Our target is a TPR-repeat-containing protein from Clostridium: MGKNEEAKEAYKEAIKKYNFLIIKYPYDVKLNFFKANCLRDIEDYEKAEELYEYIIDLDNDALEVYLMRARNRISLNKYEAAKEDLNTVIKLNPAYRKVIELDEQLKEFLSGKSESCYR

We start from an antibody Fv, its heavy chain (HC) and light chain (LC) each numbered sequentially: VH: EVQLVESGGGLVQPGKSLKLSCEASGFDFSRDWMHWVRQAPGRGLESVAYISGSGRPTKYADAVKGRFTVSRDNAKNLLFLQMNILKSEDTAMYYCARGRGNLDYWGQGTMVTVSS VL: DIQMTQSPSSLPASLGDRVTINCQASQDLYNDLNWYQQKPGKAPKLLIYYADRLEDGVPSRFSGSGSGRDSSFTISSLESEDIGSYYCQQNHGPLVTFGPGTKLEIK

Predicted complex (target, then binder):
Amino acid sequence: MGKNEEAKEAYKEAIKKYNFLIIKYPYDVKLNFFKANCLRDIEDYEKAEELYEYIIDLDNDALEVYLMRARNRISLNKYEAAKEDLNTVIKLNPAYRKVIELDEQLKEFLSGKSESCYR
Amino acid sequence: EVQLVESGGGLVQPGKSLKLSCEASGFDFSRDWMHWVRQAPGRGLESVAYISGSGRPTKYADAVKGRFTVSRDNAKNLLFLQMNILKSEDTAMYYCARGRGNLDYWGQGTMVTVSS
Amino acid sequence: DIQMTQSPSSLPASLGDRVTINCQASQDLYNDLNWYQQKPGKAPKLLIYYADRLEDGVPSRFSGSGSGRDSSFTISSLESEDIGSYYCQQNHGPLVTFGPGTKLEIK
């Protein structure tokens, strides 16, 4: 089994473990977020999307979750939806515009109307 | 006690519309994802749609895309299924169920018959 | 959509028999697989979730196993109240889907 396949098997085992932990703590934002990130890392973007949406339904101020959902949406070719998430991140904390501008993947999806936080 | 009660079923002609409701009680409805699952007479279970707690994320089975709309009113603890352009193959018992895919509670269903 | 199959489609069995129902998925489900019982005229009831976890109040004679694409459901000793239809269901894809069902009958 190659190195990439060994990493995928490790993520699959982690996902199963998170499933059991989430039974006990179904509303725990961190547990659901870790599971969603594992799903994204093995390129199960559709299931990861569902889980990011669940977490945001629980906590609509979860800034880091909006960021990861934006990345996931880019992988799903949902570019306008990803832009909406990045706008939400900046609305929640305007300092994140600089973080997004330094990100090679995300910077292309910034809103053209607000290029800085000076407003 | 958890309760899910479907209503709005009945006899309807092909091409017409019908709106189903599911009234929820006994749990925090706004946190739970909700599903519509149908079962044609003598047939198996078929997922129709789901809707997230906030109501924004929805998904539909291919057979109903563009014809059915799932929605919810969290202030009233109501789940809805708007069924447009009904076909004879839509004839089924329609259940609402709660859960994030582990559907741990189901209503008793409401029957929809599409016949001329 | 994730396609689900079940075998057998119909299963006559005697009281006290060990009964096994198999389920296959078109892709790896990990442990995102559930089992439901539906008695005639009733709504389905969740028995097993995450492949091998027993729902509260479900008798211990019911069990599930497997992961990935292949799963099974077992009744260790069939009782008369176990008559009905059994469905596997994937909880991995965006929309859940069910296997076609297995009708369990006392012969």

The structures and binding effects that follow may be plausible, but all are computed, and none is measured.

We begin with LC N31D, in CDR-L1, which outperforms the starting design in silico. The starting design cannot be placed reliably on the target, so we have no old contacts to compare. The new aspartate hydrogen-bonds to target N19, whose amide is a natural donor for a carboxylate, and that may help the antibody settle. This variant becomes the template, the best design so far, on which we build until something beats it.

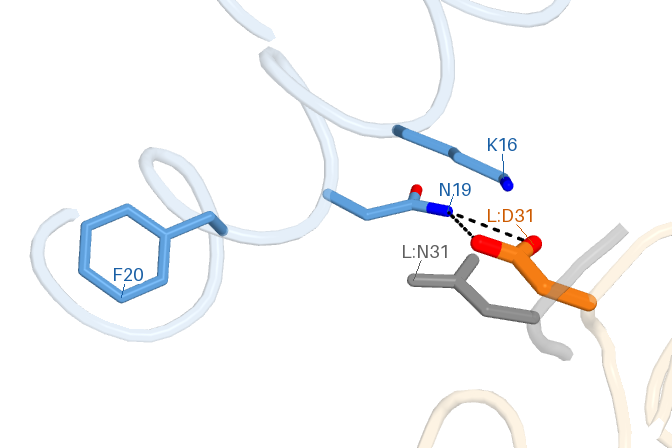
LC N31D beside target K16, N19 and F20, with the old side chain in gray, the new one in orange and the target's residues in blue. Only one of the repeated predictions is pictured each time, with dashes for its possible hydrogen bonds; some don't hold up in repeat predictions, and the text doesn't count them.

Step two pairs HC P57R in CDR-H2 with LC G93L in CDR-L3. Together they outperform the template in silico by a wide margin. The proline only grazes target E53 and D57, whereas the arginine forms a salt bridge with target E50 and lies against E53. The glycine hardly reaches target E50, whereas the leucine rests on target E46 and K47. Nearby, LC H92 gains a backbone hydrogen bond to target K47, and LC P94 settles against target E50. In exchange, LC H92 stops packing against target D44, and LC D31 gives up its bond to target N19.

A positive charge among acids makes sense, as does added packing surface, but we cannot divide the credit. Both mutations stay.

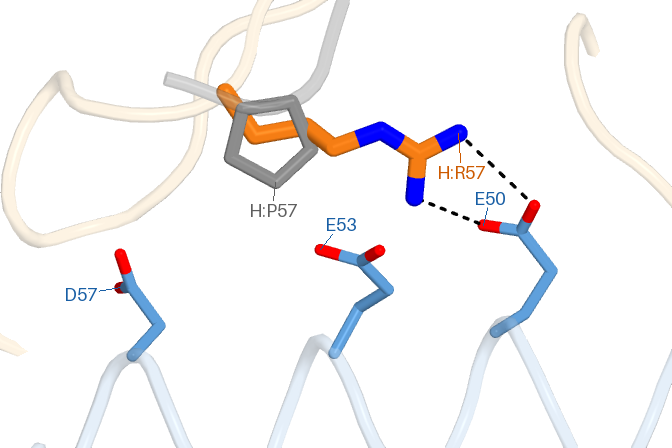
HC P57R with target E50, E53 and D57.

Back in CDR-L1, we try LC Y30K, and it underperforms badly in silico. The tyrosine leans on target I42, but with lysine the model finds no dependable arrangement for the complex. A likely reading is that a charged group is a poor partner for this nonpolar spot. We keep the template.

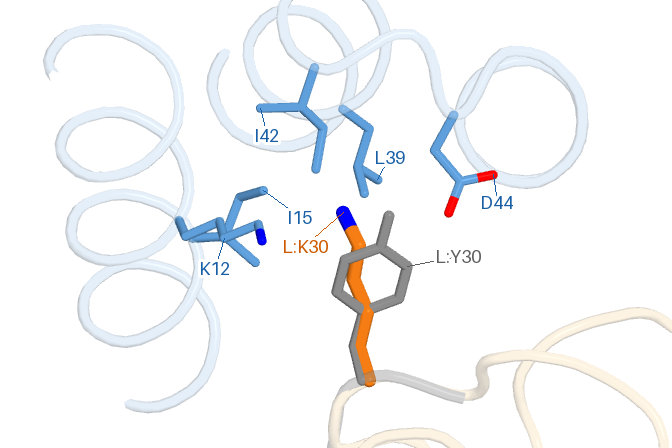
LC Y30K laid onto the template's pose, near target K12, I15, L39, I42 and D44.

Step four is LC Y30L, at the same position. This mutation outperforms the template in silico. Leucine sits against target I42 just as tyrosine does, so the contacts alone don't explain the gain. Perhaps a compact aliphatic side chain fits beside the isoleucine better than either a phenol ring or a charged lysine. The leucine is carried forward.

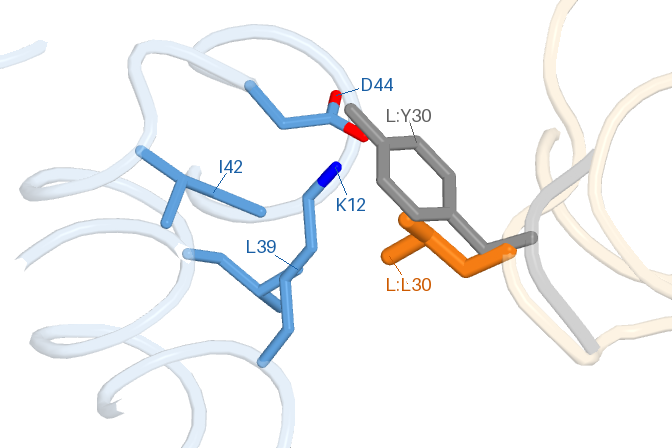
LC Y30L among target K12, L39, I42 and D44.

Next comes LC P94A, in CDR-L3, which runs about level with the template in silico. Proline packs against target E50, while alanine makes a backbone hydrogen bond to it. Removing the ring frees a backbone NH, and the new bond may offset the lost packing. The template keeps its proline.

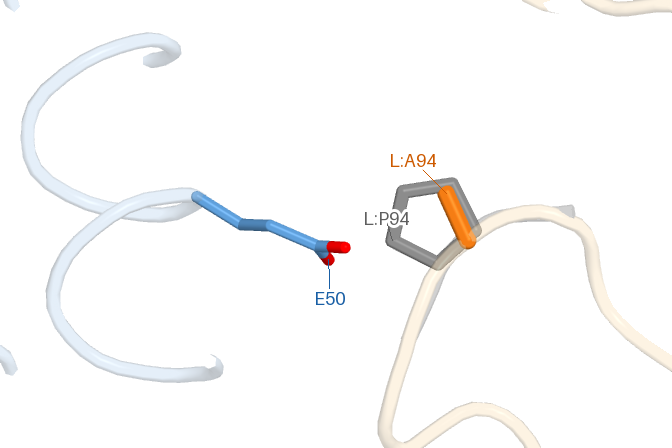
LC P94A next to target E50.

In CDR-L2, LC R53H makes little difference in silico. Arginine and histidine both lie against target F20. Each offers a flat group to the aromatic ring, which suggests that this contact needs surface more than a full positive charge. We stay with arginine.

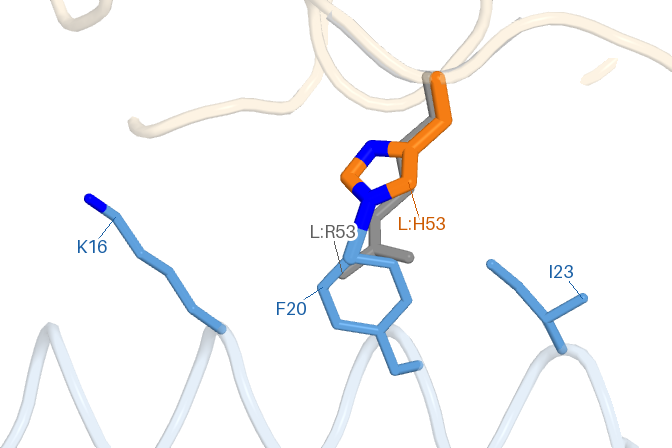
LC R53H with target K16, F20 and I23.

Step seven moves to CDR-H1 with HC R31L, and the result in silico is roughly a tie. The arginine rests on target Y27, and so does the leucine. Presumably leucine's hydrocarbon does the same job as the arginine's long stem. The mutation is not adopted.

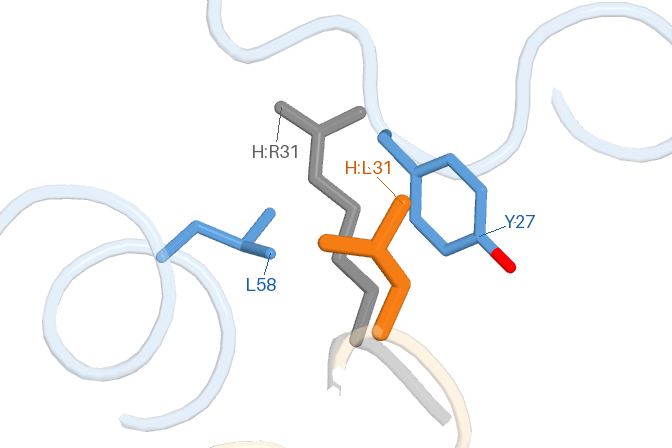
HC R31L near target Y27 and L58.

Now we combine LC L29D in CDR-L1 with LC H92F in CDR-L3. In silico, the pair underperforms the template severely. The leucine has no lasting contact with the target, and the aspartate only brushes target K47. The histidine hydrogen-bonds to target D44 and engages target K47 through both packing and a backbone hydrogen bond; phenylalanine keeps only the packing.

The changes spread. LC L30 leaves target I42, LC N91 loses its backbone bond to target K47, and HC R100 loses its bond to the backbone of target P26. LC D31 gains packing and a salt bridge with target K16, and LC L93 reaches target E50, but these evidently don't compensate. The aspartate may unsettle its loop, or the phenylalanine may suit its polar surroundings poorly; this step cannot separate the two. We drop both.

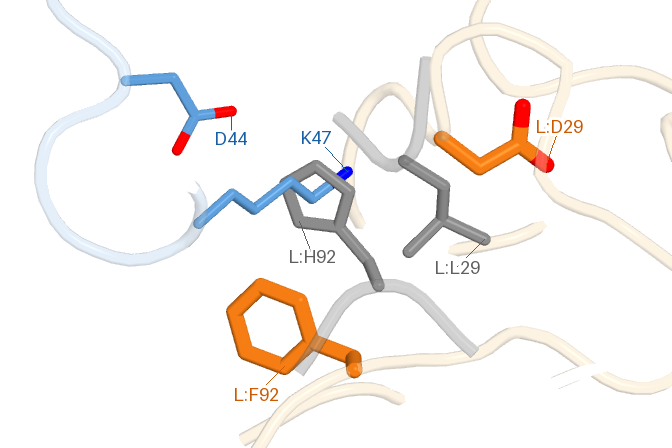
LC H92F and LC L29D, with target D44 and K47.

LC L93I, in CDR-L3, performs much like the template in silico. Leucine covers target E46 and K47, while isoleucine, branching closer to the backbone, touches only E46. The position seems to tolerate some change of shape. Leucine stays.

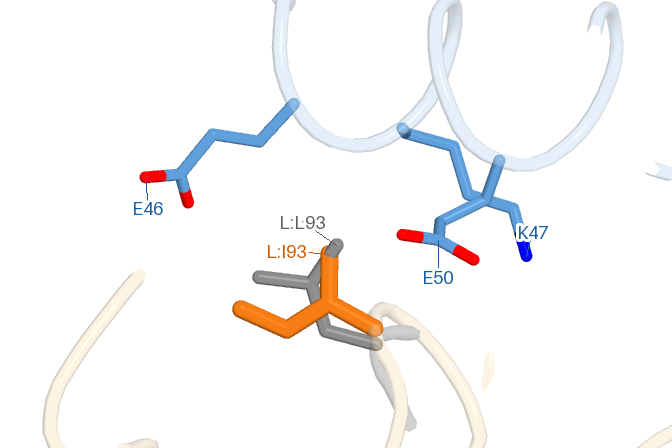
LC L93I beside target E46, K47 and E50.

For step ten we return to the neighboring position with LC P94H, which neither outperforms nor underperforms in silico. Histidine preserves the proline's packing against target E50 and adds both a side-chain and a backbone hydrogen bond to it. LC L93 also reaches that glutamate, but HC R57 comes away from target E53. Why no net gain? Possibly the lost packing, or the cost of stripping water from polar groups, cancels the new bonds. We leave the proline in place.

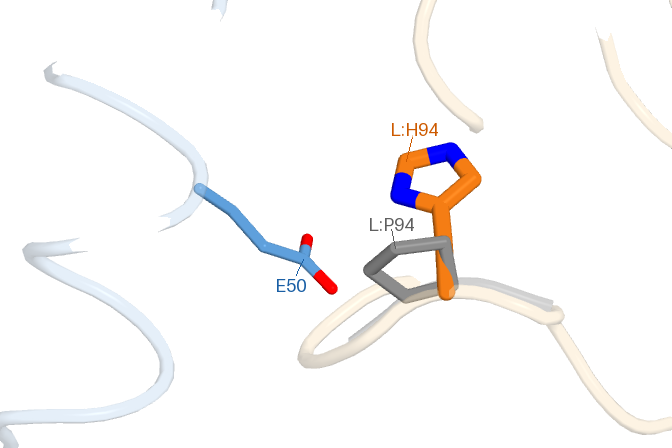
LC P94H alongside target E50.

With HC R56Y, in CDR-H2, performance in silico is essentially unchanged. The arginine hydrogen-bonds to the backbone of target I56 and D57, whereas the tyrosine merely skims D57. We can infer that those bonds add little overall, perhaps because water replaces them easily. The template retains arginine.

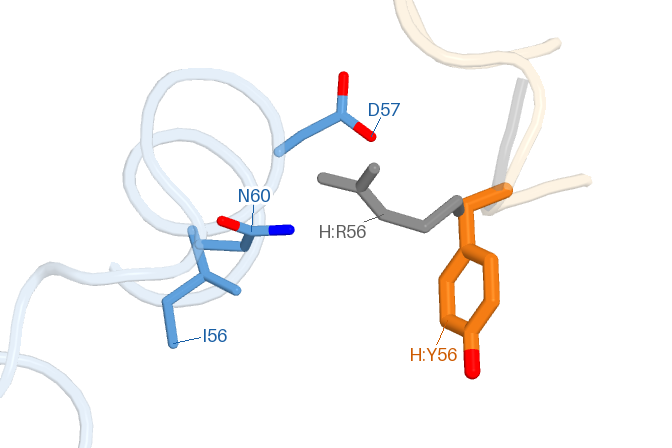
HC R56Y with target I56, D57 and N60.

Step twelve joins LC Y50D in CDR-L2 to LC H92F in CDR-L3, and this combination greatly underperforms in silico. The tyrosine spreads across target N19 and I23, which the short, charged aspartate scarcely reaches. The phenylalanine keeps both the packing and the backbone bond with target K47 this time, but it cannot make the histidine's hydrogen bond to target D44. Once again, LC L30 loses target I42.

Two poor results now share LC H92F, which makes it a suspect, though each time it comes with another mutation that could do harm. Neither change is kept.

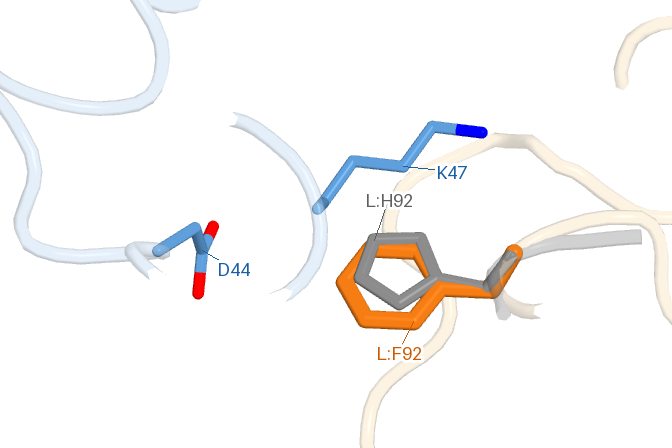
LC H92F near target D44 and K47.

We turn to LC Y49Q, in the framework just before CDR-L2. Here the variant outperforms the template in silico. Both side chains lie against target I23, so the contacts offer no clear explanation. It may be that the slimmer, more flexible glutamine is easier to accommodate while still touching the isoleucine. This design becomes our template.

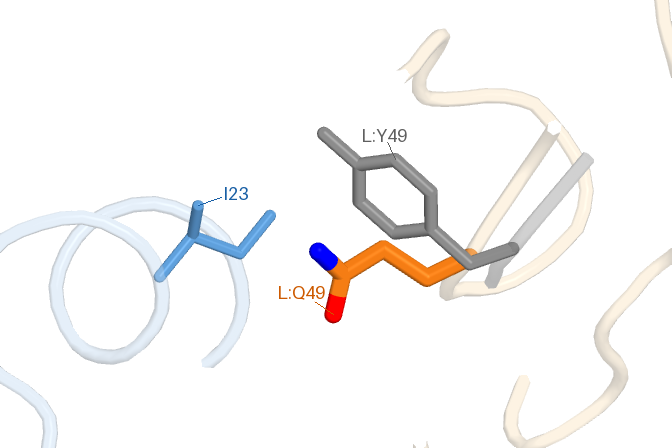
LC Y49Q beside target I23.

Step fourteen makes two mutations in CDR-L3, LC N91P and LC L93F, and the variant roughly matches the template in silico. Underneath, a good deal moves. Proline loses the asparagine's backbone bond to target K47. Where leucine rests on target E46 and K47, phenylalanine lies on target E50 and E53 and makes a backbone bond to E50.

Elsewhere, HC R31 reaches target L58, and HC W33 gains packing with target E53 and a hydrogen bond to target D57. Against that, we lose the salt bridge from LC D32 to target K47, and the hydrogen bonds from HC R100 to target N32 and from LC H92 to target D44. Gains and losses appear to balance, and the template stands.

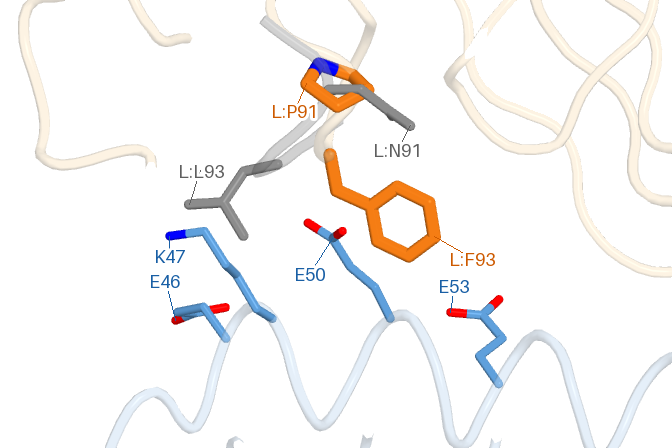
LC L93F and LC N91P, with target E46, K47, E50 and E53.

Then we try LC H92R on its own, in CDR-L3. It underperforms the template in silico. Arginine turns the hydrogen bond with target D44 into a salt bridge, but it gives up the histidine's packing and backbone bond with target K47, and LC L30 slips off target I42. The histidine's value probably lies in its overall fit, since it is polar enough for the aspartate and compact enough to leave its neighbors in place. We keep it.

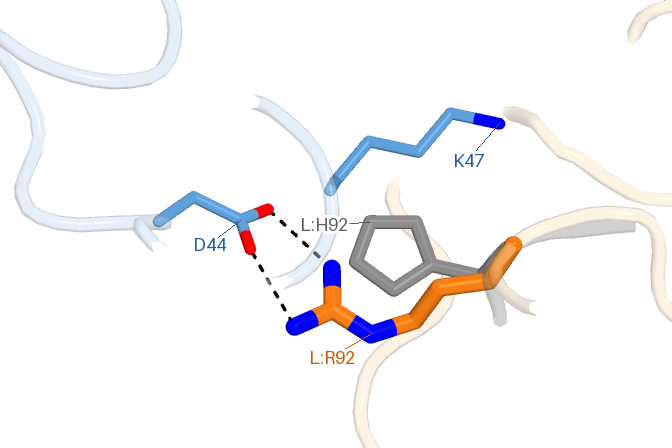
LC H92R with target D44 and K47.

The best design, then, is the template from step thirteen, which far outperforms the start in silico. It carries HC P57R together with LC Y30L, N31D, Y49Q and G93L, and its interface is modelled with confidence.

Here is its sequence: VH: EVQLVESGGGLVQPGKSLKLSCEASGFDFSRDWMHWVRQAPGRGLESVAYISGSGRRTKYADAVKGRFTVSRDNAKNLLFLQMNILKSEDTAMYYCARGRGNLDYWGQGTMVTVSS VL: DIQMTQSPSSLPASLGDRVTINCQASQDLLDDLNWYQQKPGKAPKLLIQYADRLEDGVPSRFSGSGSGRDSSFTISSLESEDIGSYYCQQNHLPLVTFGPGTKLEIK

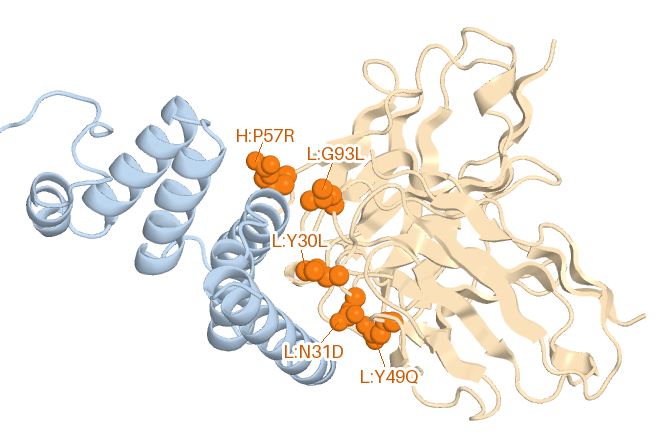
The whole final complex, with the target in pale blue, the binder in pale orange and the side chains that differ from the start as orange spheres.

So what does this target want from a binder? The predictions favor a close fit around target K47, with an acid at LC 32 for a salt bridge, backbone bonds from LC N91 and H92, and that histidine also reaching target D44. Along the neighboring acidic stretch, they favor the combination of an aliphatic side chain at LC 93 and arginine at HC 57, which in the final model pairs with target E53. Across the other light-chain contacts, they favor leucine at LC 30 against target K12 and I42, aspartate at LC 31 near target K16, and glutamine at LC 49 beside LC Y50 on target I23.

The heavy chain supplies further modelled contacts that no step tests directly. The small residues HC S52, G53 and S54 hydrogen-bond to target D57, HC D32 engages target Y27, HC W33 rests on target Y54, and HC R100 bonds to target P26, N32 and Y54. There appears to be some freedom at HC 31 and 56 and at LC 53 and 94.

The predictions argue against lysine at LC 30, arginine at LC 92, and phenylalanine at LC 92 combined with aspartate at LC 29 or 50. Above all, they favor preserving the packing around target I42 and K47 over trading it for an extra salt bridge.